# Fitting a nanobody to a rhodanese-like protein

A tyrosine projects from a helix of the rhodanese-like domain-containing protein of *Helicobacter mustelae*, just beyond a cluster of positively charged side chains. This surface is the target of a 116-residue nanobody.

Target sequence: MQVKALSPSEFVFKISSLMVIDTRNRVSFLSRHIKDSLNLQNYNLILNILDKNKIFKPVCFVCFSSRNAKKAAYQFVSLNPSYQHAYTYYLESSIMELDGLVEFVEFHSTNDFSSTISPIPPPPYLCHLSNQTTESNRPH

Starting nanobody: QVQLQESGGGLVQPGGSLRLSCAASGDITRFSVTGWYRQSPGKQRELVATIFSDGDTFHVYSVKGRFTISRENAKNAWYLQMNSLKPEDTGVYYCHAEDRSGEDSWGQGTQVTVSS

In silico complex, binder last:
Amino acid sequence: MQVKALSPSEFVFKISSLMVIDTRNRVSFLSRHIKDSLNLQNYNLILNILDKNKIFKPVCFVCFSSRNAKKAAYQFVSLNPSYQHAYTYYLESSIMELDGLVEFVEFHSTNDFSSTISPIPPPPYLCHLSNQTTESNRPH
Amino acid sequence: QVQLQESGGGLVQPGGSLRLSCAASGDITRFSVTGWYRQSPGKQRELVATIFSDGDTFHVYSVKGRFTISRENAKNAWYLQMNSLKPEDTGVYYCHAEDRSGEDSWGQGTQVTVSS
């Protein structure tokens, strides 16, 4: 099982065959995210959640930073030896580069019946915009 | 294309140690990720450990605390120190690299056998 980069155009081509995992903080995800994506930061639980929901697709990680999405992909693979797909993917760009290329969902404060809001587990790797230093993280 | 060659495999008793080396034919600073995979008999190739160019490391749970990956850019090499070896660690170990465009490079593999 290998980790593979997807350019924005390759991601657009493959998106219907992928389970997109958004590693951004919960506020960023709720504000705006790729349709049908999950905000899951506990990467050792991803397969259990996918199995419960009958999702048999390879995963693709997205974030504000492609570096952090790549790290999430390698951490996911290191934590999930039972993953059976040939590849785990990550987006080789910021999620922001997909504006106008794929469908996004926006959370609005009015009348959103969002049973589609993803669970809120604590993230093991936070994905930040460069001007968001650390929300509650501390250096080790 | 950069060529990768593993060394340091062999036969060892349970509880023993081995150090694997991957020598690259060129400058490894081009690789954002360098690492090790293994393939046990009758199983698929699996990740063992990775080290990023910034020094971040990831180890699979089954080897965490026993195996340590390291990287020496000046020597165009990375290593896997394997301690407290168990029979389930038996397999062919491959060094692996990924450049910043996501292009993969693989070694030929080295056999590690852990048996009494």

Every structure and binding outcome described here is a computer prediction, not a measurement. Residues are numbered sequentially along each chain, not by an antibody scheme.

The target helix carries Arg67, Lys70, Lys71, Tyr74, Gln75, Val77 and Ser78. The nanobody meets it with its binding loops, CDR1, CDR2 and CDR3, and with part of its framework. All replacements are in the nanobody, and each mutant is built from and compared with the template, the best design so far.

## 1. Ser32Arg + Phe58Leu + Ser101Thr

Ser32 in CDR1 hydrogen-bonds to target Lys70, Phe58 in CDR2 rests against target Gln75 and Tyr125, and Ser101 in CDR3 grazes target Ala5. Together, the replacements are predicted to weaken binding greatly.

No reliable binding orientation emerges. Arginine beside a lysine may be repelled, and leucine offers less surface than phenylalanine, but these effects cannot be separated. The starting design remains the template.

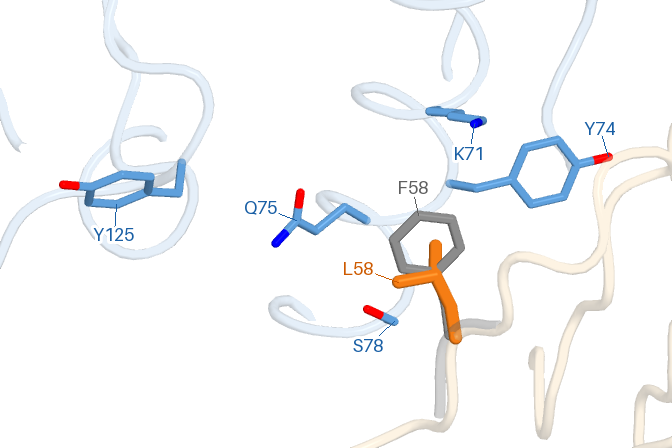
Phe58Leu near target Lys71, Tyr74, Gln75 and Tyr125, with the old side chain gray, the new one orange and target residues blue. Only one of the repeated predictions is pictured each time, with dashes for its possible hydrogen bonds; a bond that most other predictions lack is treated as absent in the text.

## 2. Ser32Trp + Glu98Trp + Asp104Leu

Ser32 bonds to target Lys70. In CDR3, Glu98 hydrogen-bonds to target Tyr74 and Tyr90, while Asp104 brushes target Gln2 and Val3. The consequence of replacing them is much worse predicted binding.

The nanobody cannot be placed with confidence. The bulky tryptophans may crowd the site, and losing acidic groups probably suits the basic helix poorly.

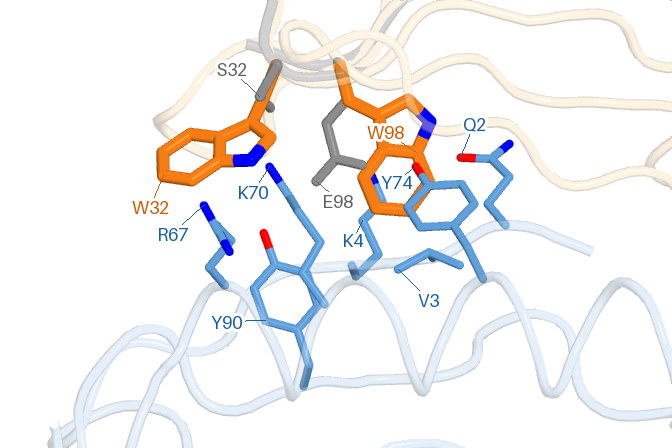
Glu98Trp and Ser32Trp, laid onto the template's pose, near target Lys70, Tyr74 and Tyr90.

## 3. Phe52His + Asp54Asn

In CDR2, Phe52 lies against target Lys70, Lys71 and Tyr74, and Asp54 forms salt bridges with target Arg67 and Lys71. Assessed against the target, this mutant shows a large loss in predicted affinity.

Its contacts are too uncertain to describe. The replacements roughly preserve shape, which suggests that chemistry matters: histidine is more polar than phenylalanine, and asparagine lacks aspartate's charge. Either could be responsible.

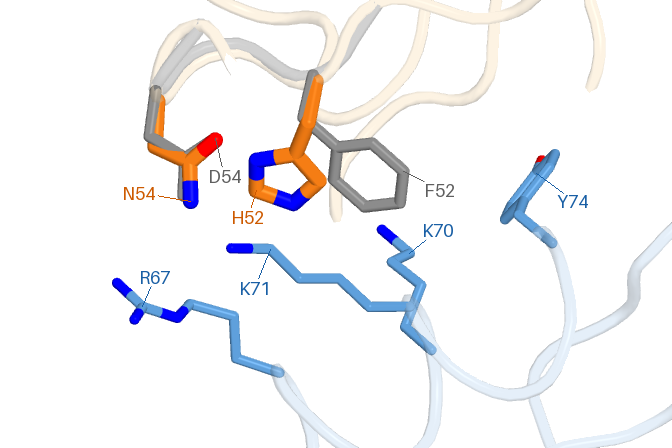
Phe52His and Asp54Asn, laid onto the template's pose, with target Arg67, Lys70, Lys71 and Tyr74.

## 4. Arg30Asn + Ser32Glu

Arg30 in CDR1 has no lasting contact with the target, whereas Ser32 has its hydrogen bond to target Lys70. What the pair of replacements does is boost predicted binding, and this mutant becomes the template.

Glu32 forms salt bridges with target Arg67 and Lys70, and Phe58 gains contact with target Tyr74. Meanwhile, nanobody Glu98 loses its hydrogen bonds and Trp106 leaves target Gln2. The new charge pairing is a likely cause of the gain, although removing the positive Arg30 may also help.

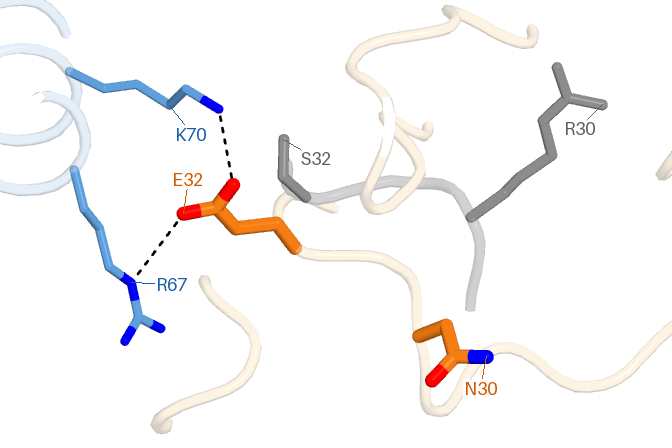
Ser32Glu and Arg30Asn with target Arg67 and Lys70.

## 5. Thr50Ile + Asp54Gly

Thr50 in CDR2 touches target Tyr74, while Asp54 leans on target Arg67 and pairs with its charge and that of Lys71. This mutant is predicted to be a far weaker binder than the template.

The model finds no dependable complex. Glycine cannot make the salt bridges and may loosen the loop, while isoleucine adds bulk beside the tyrosine.

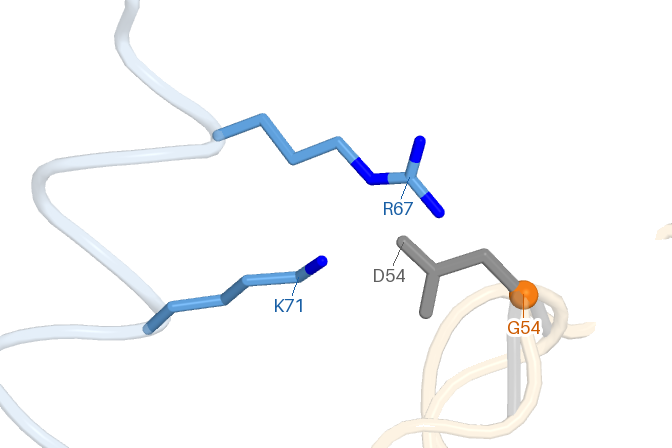
Asp54Gly, laid onto the template's pose, with target Arg67 and Lys71.

## 6. Thr50Met

Here only Thr50, against target Tyr74, is replaced. Methionine sharply weakens predicted binding.

No convincing arrangement of the partners remains. The space beside the ring probably suits a short side chain, and threonine's hydroxyl may matter as well.

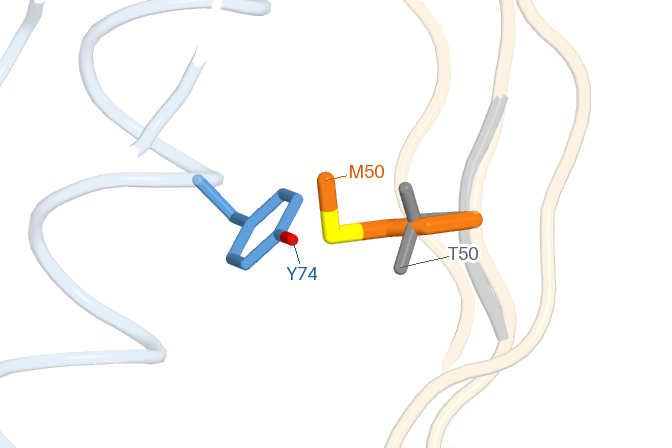
Thr50Met, laid onto the template's pose, beside target Tyr74.

## 7. Asp54Glu

Asp54 bridges target Arg67 and Lys71, and glutamate carries the same charge one carbon farther out. The consequence is that predicted binding worsens.

Glu54 keeps the salt bridges but no longer nestles against Arg67. Nanobody Asp56 and Phe58 lose their packing against target Lys71, as does framework Leu47 against target Tyr74, although Glu98 and Trp106 recover their original contacts. The extra length seems to disturb the surrounding fit, and the template keeps aspartate.

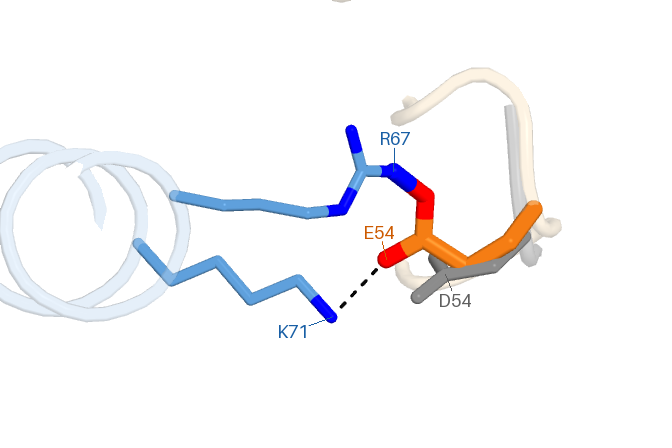
Asp54Glu with target Arg67 and Lys71.

## 8. Val33Asn

Val33 in CDR1 makes a nonpolar contact with target Tyr74. In essence, asparagine improves computed binding, and it joins the template.

Asn33 hydrogen-bonds to target Lys70 and Tyr74, and nanobody Glu98 regains its bond to that tyrosine. An amide of similar size to valine can plausibly satisfy polar groups that a hydrocarbon merely covers.

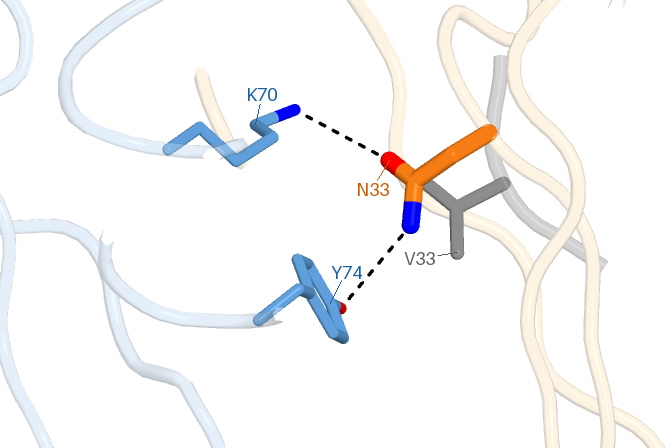
Val33Asn with target Lys70 and Tyr74.

## 9. Asp56Ala + Phe58Tyr

Asp56 in CDR2 lies along target Lys71 in a salt bridge, and Phe58 covers target Lys71, Tyr74 and Gln75. This mutant is about equal to the template in predicted binding, and is not carried forward.

Ala56 scarcely reaches the lysine, while Tyr58 keeps the ring's contacts. Nanobody Glu98 bonds to target Tyr90 again, and Asp54 loses its packing against target Arg67. The salt bridge at position 56 may be dispensable, or other changes may offset its loss.

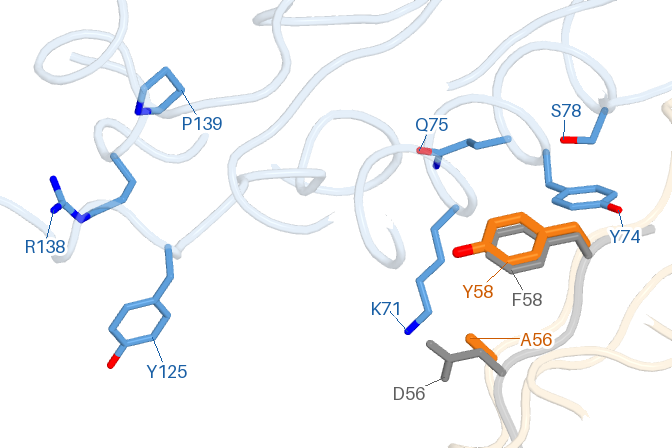
Phe58Tyr and Asp56Ala near target Lys71, Tyr74 and Gln75.

## 10. Ser53Ile + Asp54Lys + Asp99Gln

Ser53 in CDR2 hydrogen-bonds to target Arg67, Asp54 pairs with target Arg67 and Lys71, and Asp99 in CDR3 just reaches target Lys70. The mutant is expected to be a much weaker binder than the template.

Its position on the target is unresolved. Lys54 puts a positive charge where an acid met basic partners, so repulsion is likely, though the other replacements may contribute.

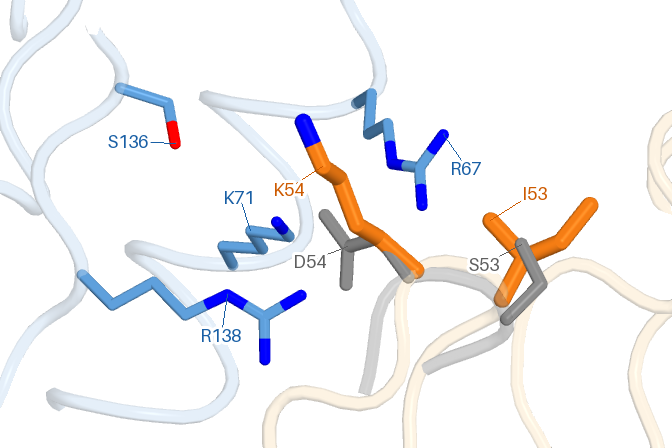
Asp54Lys and Ser53Ile, laid onto the template's pose, near target Arg67 and Lys71.

## 11. Thr50Ile

Thr50, which touches target Tyr74, now becomes isoleucine with no accompanying replacement. This greatly weakens modelled binding.

Ile50 still meets the tyrosine, but the nanobody shifts. Its Glu32 loses the salt bridge to target Lys70, and its Asn33 loses the hydrogen bonds to target Lys70 and Tyr74. As with methionine, a larger nonpolar side chain appears to fit poorly, here at a cost to the neighboring loop.

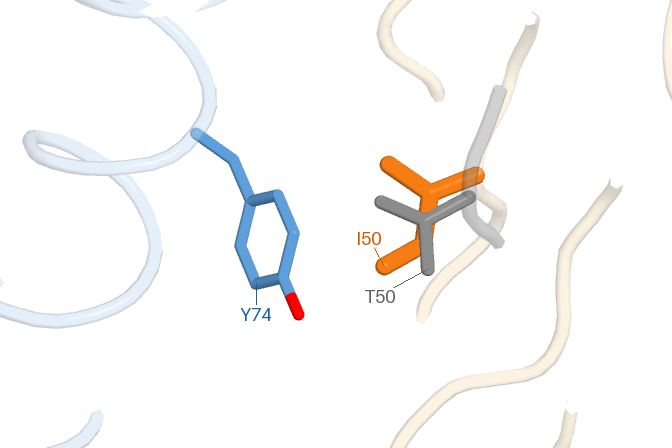
Thr50Ile beside target Tyr74.

## 12. Phe58Gly + Arg100Ile

Phe58 spans target Lys71, Tyr74 and Gln75, while Arg100 in CDR3 sits near the like charge of target Arg67. With these replacements, predicted binding worsens severely.

No trustworthy set of contacts results. Any relief from charge repulsion is probably outweighed by losing the aromatic ring, though neither replacement is tested alone.

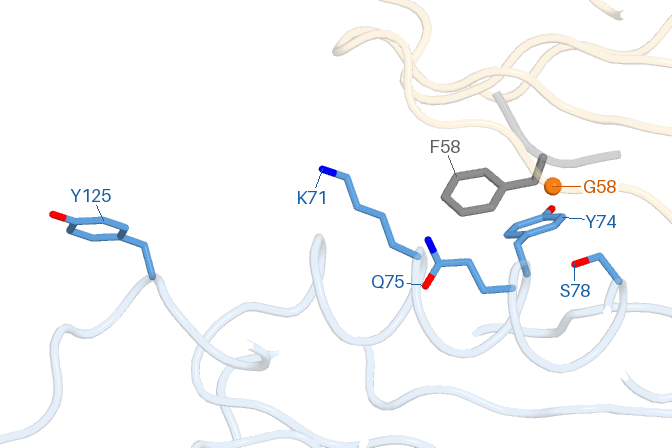
Phe58Gly near target Lys71, Tyr74 and Gln75.

## 13. Phe52Tyr

Phe52 sits among target Lys70, Lys71 and Tyr74, and tyrosine adds a hydroxyl to its ring. Evaluated against the target, the mutant shows a steep loss in computed affinity.

Without a reliable complex, contacts cannot explain the result. The ring may be too snugly enclosed to accept an added polar group.

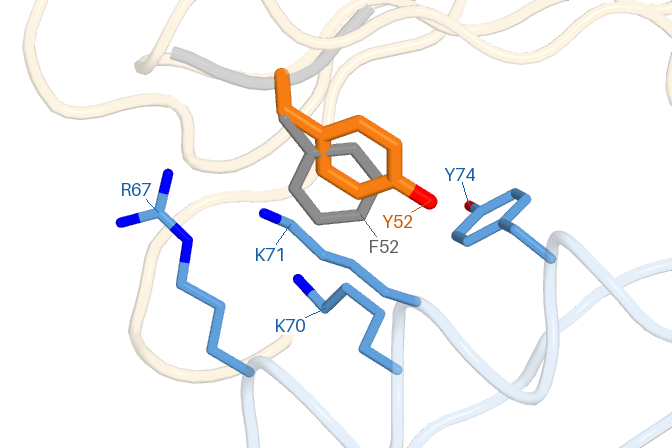
Phe52Tyr, laid onto the template's pose, with target Arg67, Lys70, Lys71 and Tyr74.

## 14. Thr29Leu + Glu32Ser + Asn33Ala

In CDR1, Thr29 makes no persistent contact, Glu32 pairs with target Arg67 and Lys70, and Asn33 bonds to target Lys70 and Tyr74. What these replacements do is reduce predicted binding drastically.

The binding geometry becomes uncertain. Serine lacks glutamate's charge and alanine lacks asparagine's amide, so the loop probably loses its polar grip. An effect of Leu29 cannot be excluded.

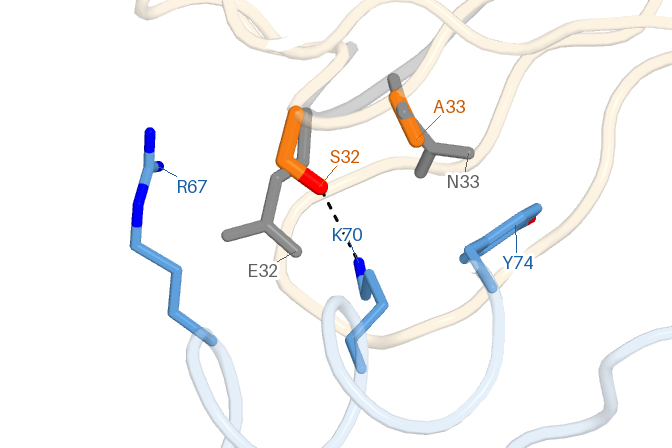
Glu32Ser and Asn33Ala, laid onto the template's pose, with target Arg67, Lys70 and Tyr74.

## 15. Ser53Asn + Asp56Glu + Glu103Gly

Ser53 bonds to target Arg67, Asp56 pairs with target Lys71, and Glu103 in CDR3 has no steady partner on the target. This mutant is predicted to be a stronger binder than the template, and takes its place.

Asn53 and Glu56 keep their predecessors' interactions. Nanobody Glu98 regains its bond to target Tyr90, while Asp54 loses packing against target Arg67 but stays salt-bridged. These contacts do not clearly explain the gain, and no single replacement can be credited.

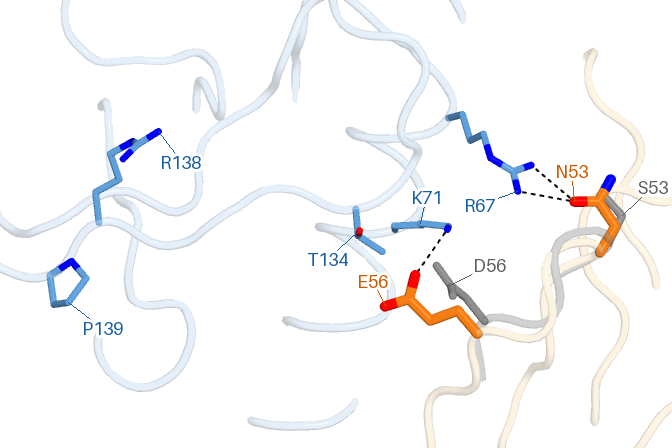
Asp56Glu and Ser53Asn near target Arg67 and Lys71.

## What the target wants from a binder

Mutant 15 is the best design overall, with far better predicted binding than the start. It carries Arg30Asn + Ser32Glu + Val33Asn + Ser53Asn + Asp56Glu + Glu103Gly.

Final nanobody: QVQLQESGGGLVQPGGSLRLSCAASGDITNFENTGWYRQSPGKQRELVATIFNDGETFHVYSVKGRFTISRENAKNAWYLQMNSLKPEDTGVYYCHAEDRSGGDSWGQGTQVTVSS

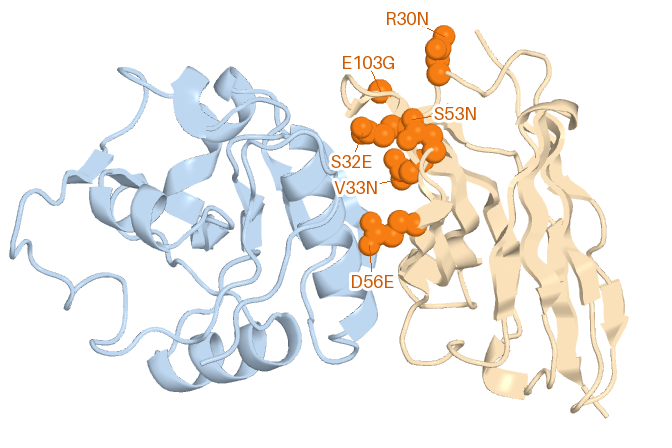
The final complex, with the target pale blue, the nanobody pale orange and side chains that differ from the start as orange spheres.

The predictions favor a close fit around target Tyr74, supplied by a small threonine at nanobody position 50, phenylalanine at 52 and an aromatic ring at 58. Asn33 and Glu98 add hydrogen bonds to the tyrosine and also engage target Lys70. The framework completes the interface, with Leu47 against the helix and backbone hydrogen bonds to target Met1 and Ser78.

Opposite target Arg67, Lys70 and Lys71, they favor acidic side chains of suitable reach: glutamate at 32 and the shorter aspartate at 54, with a hydrogen-bonding residue at 53. Position 56 appears more permissive.

They argue most directly against larger nonpolar residues at 50, tyrosine at 52 and a longer acid at 54. On the less certain evidence of combined replacements, they also disfavor removing or reversing the charge at 54, placing arginine or tryptophan at 32, and giving up the ring at 58.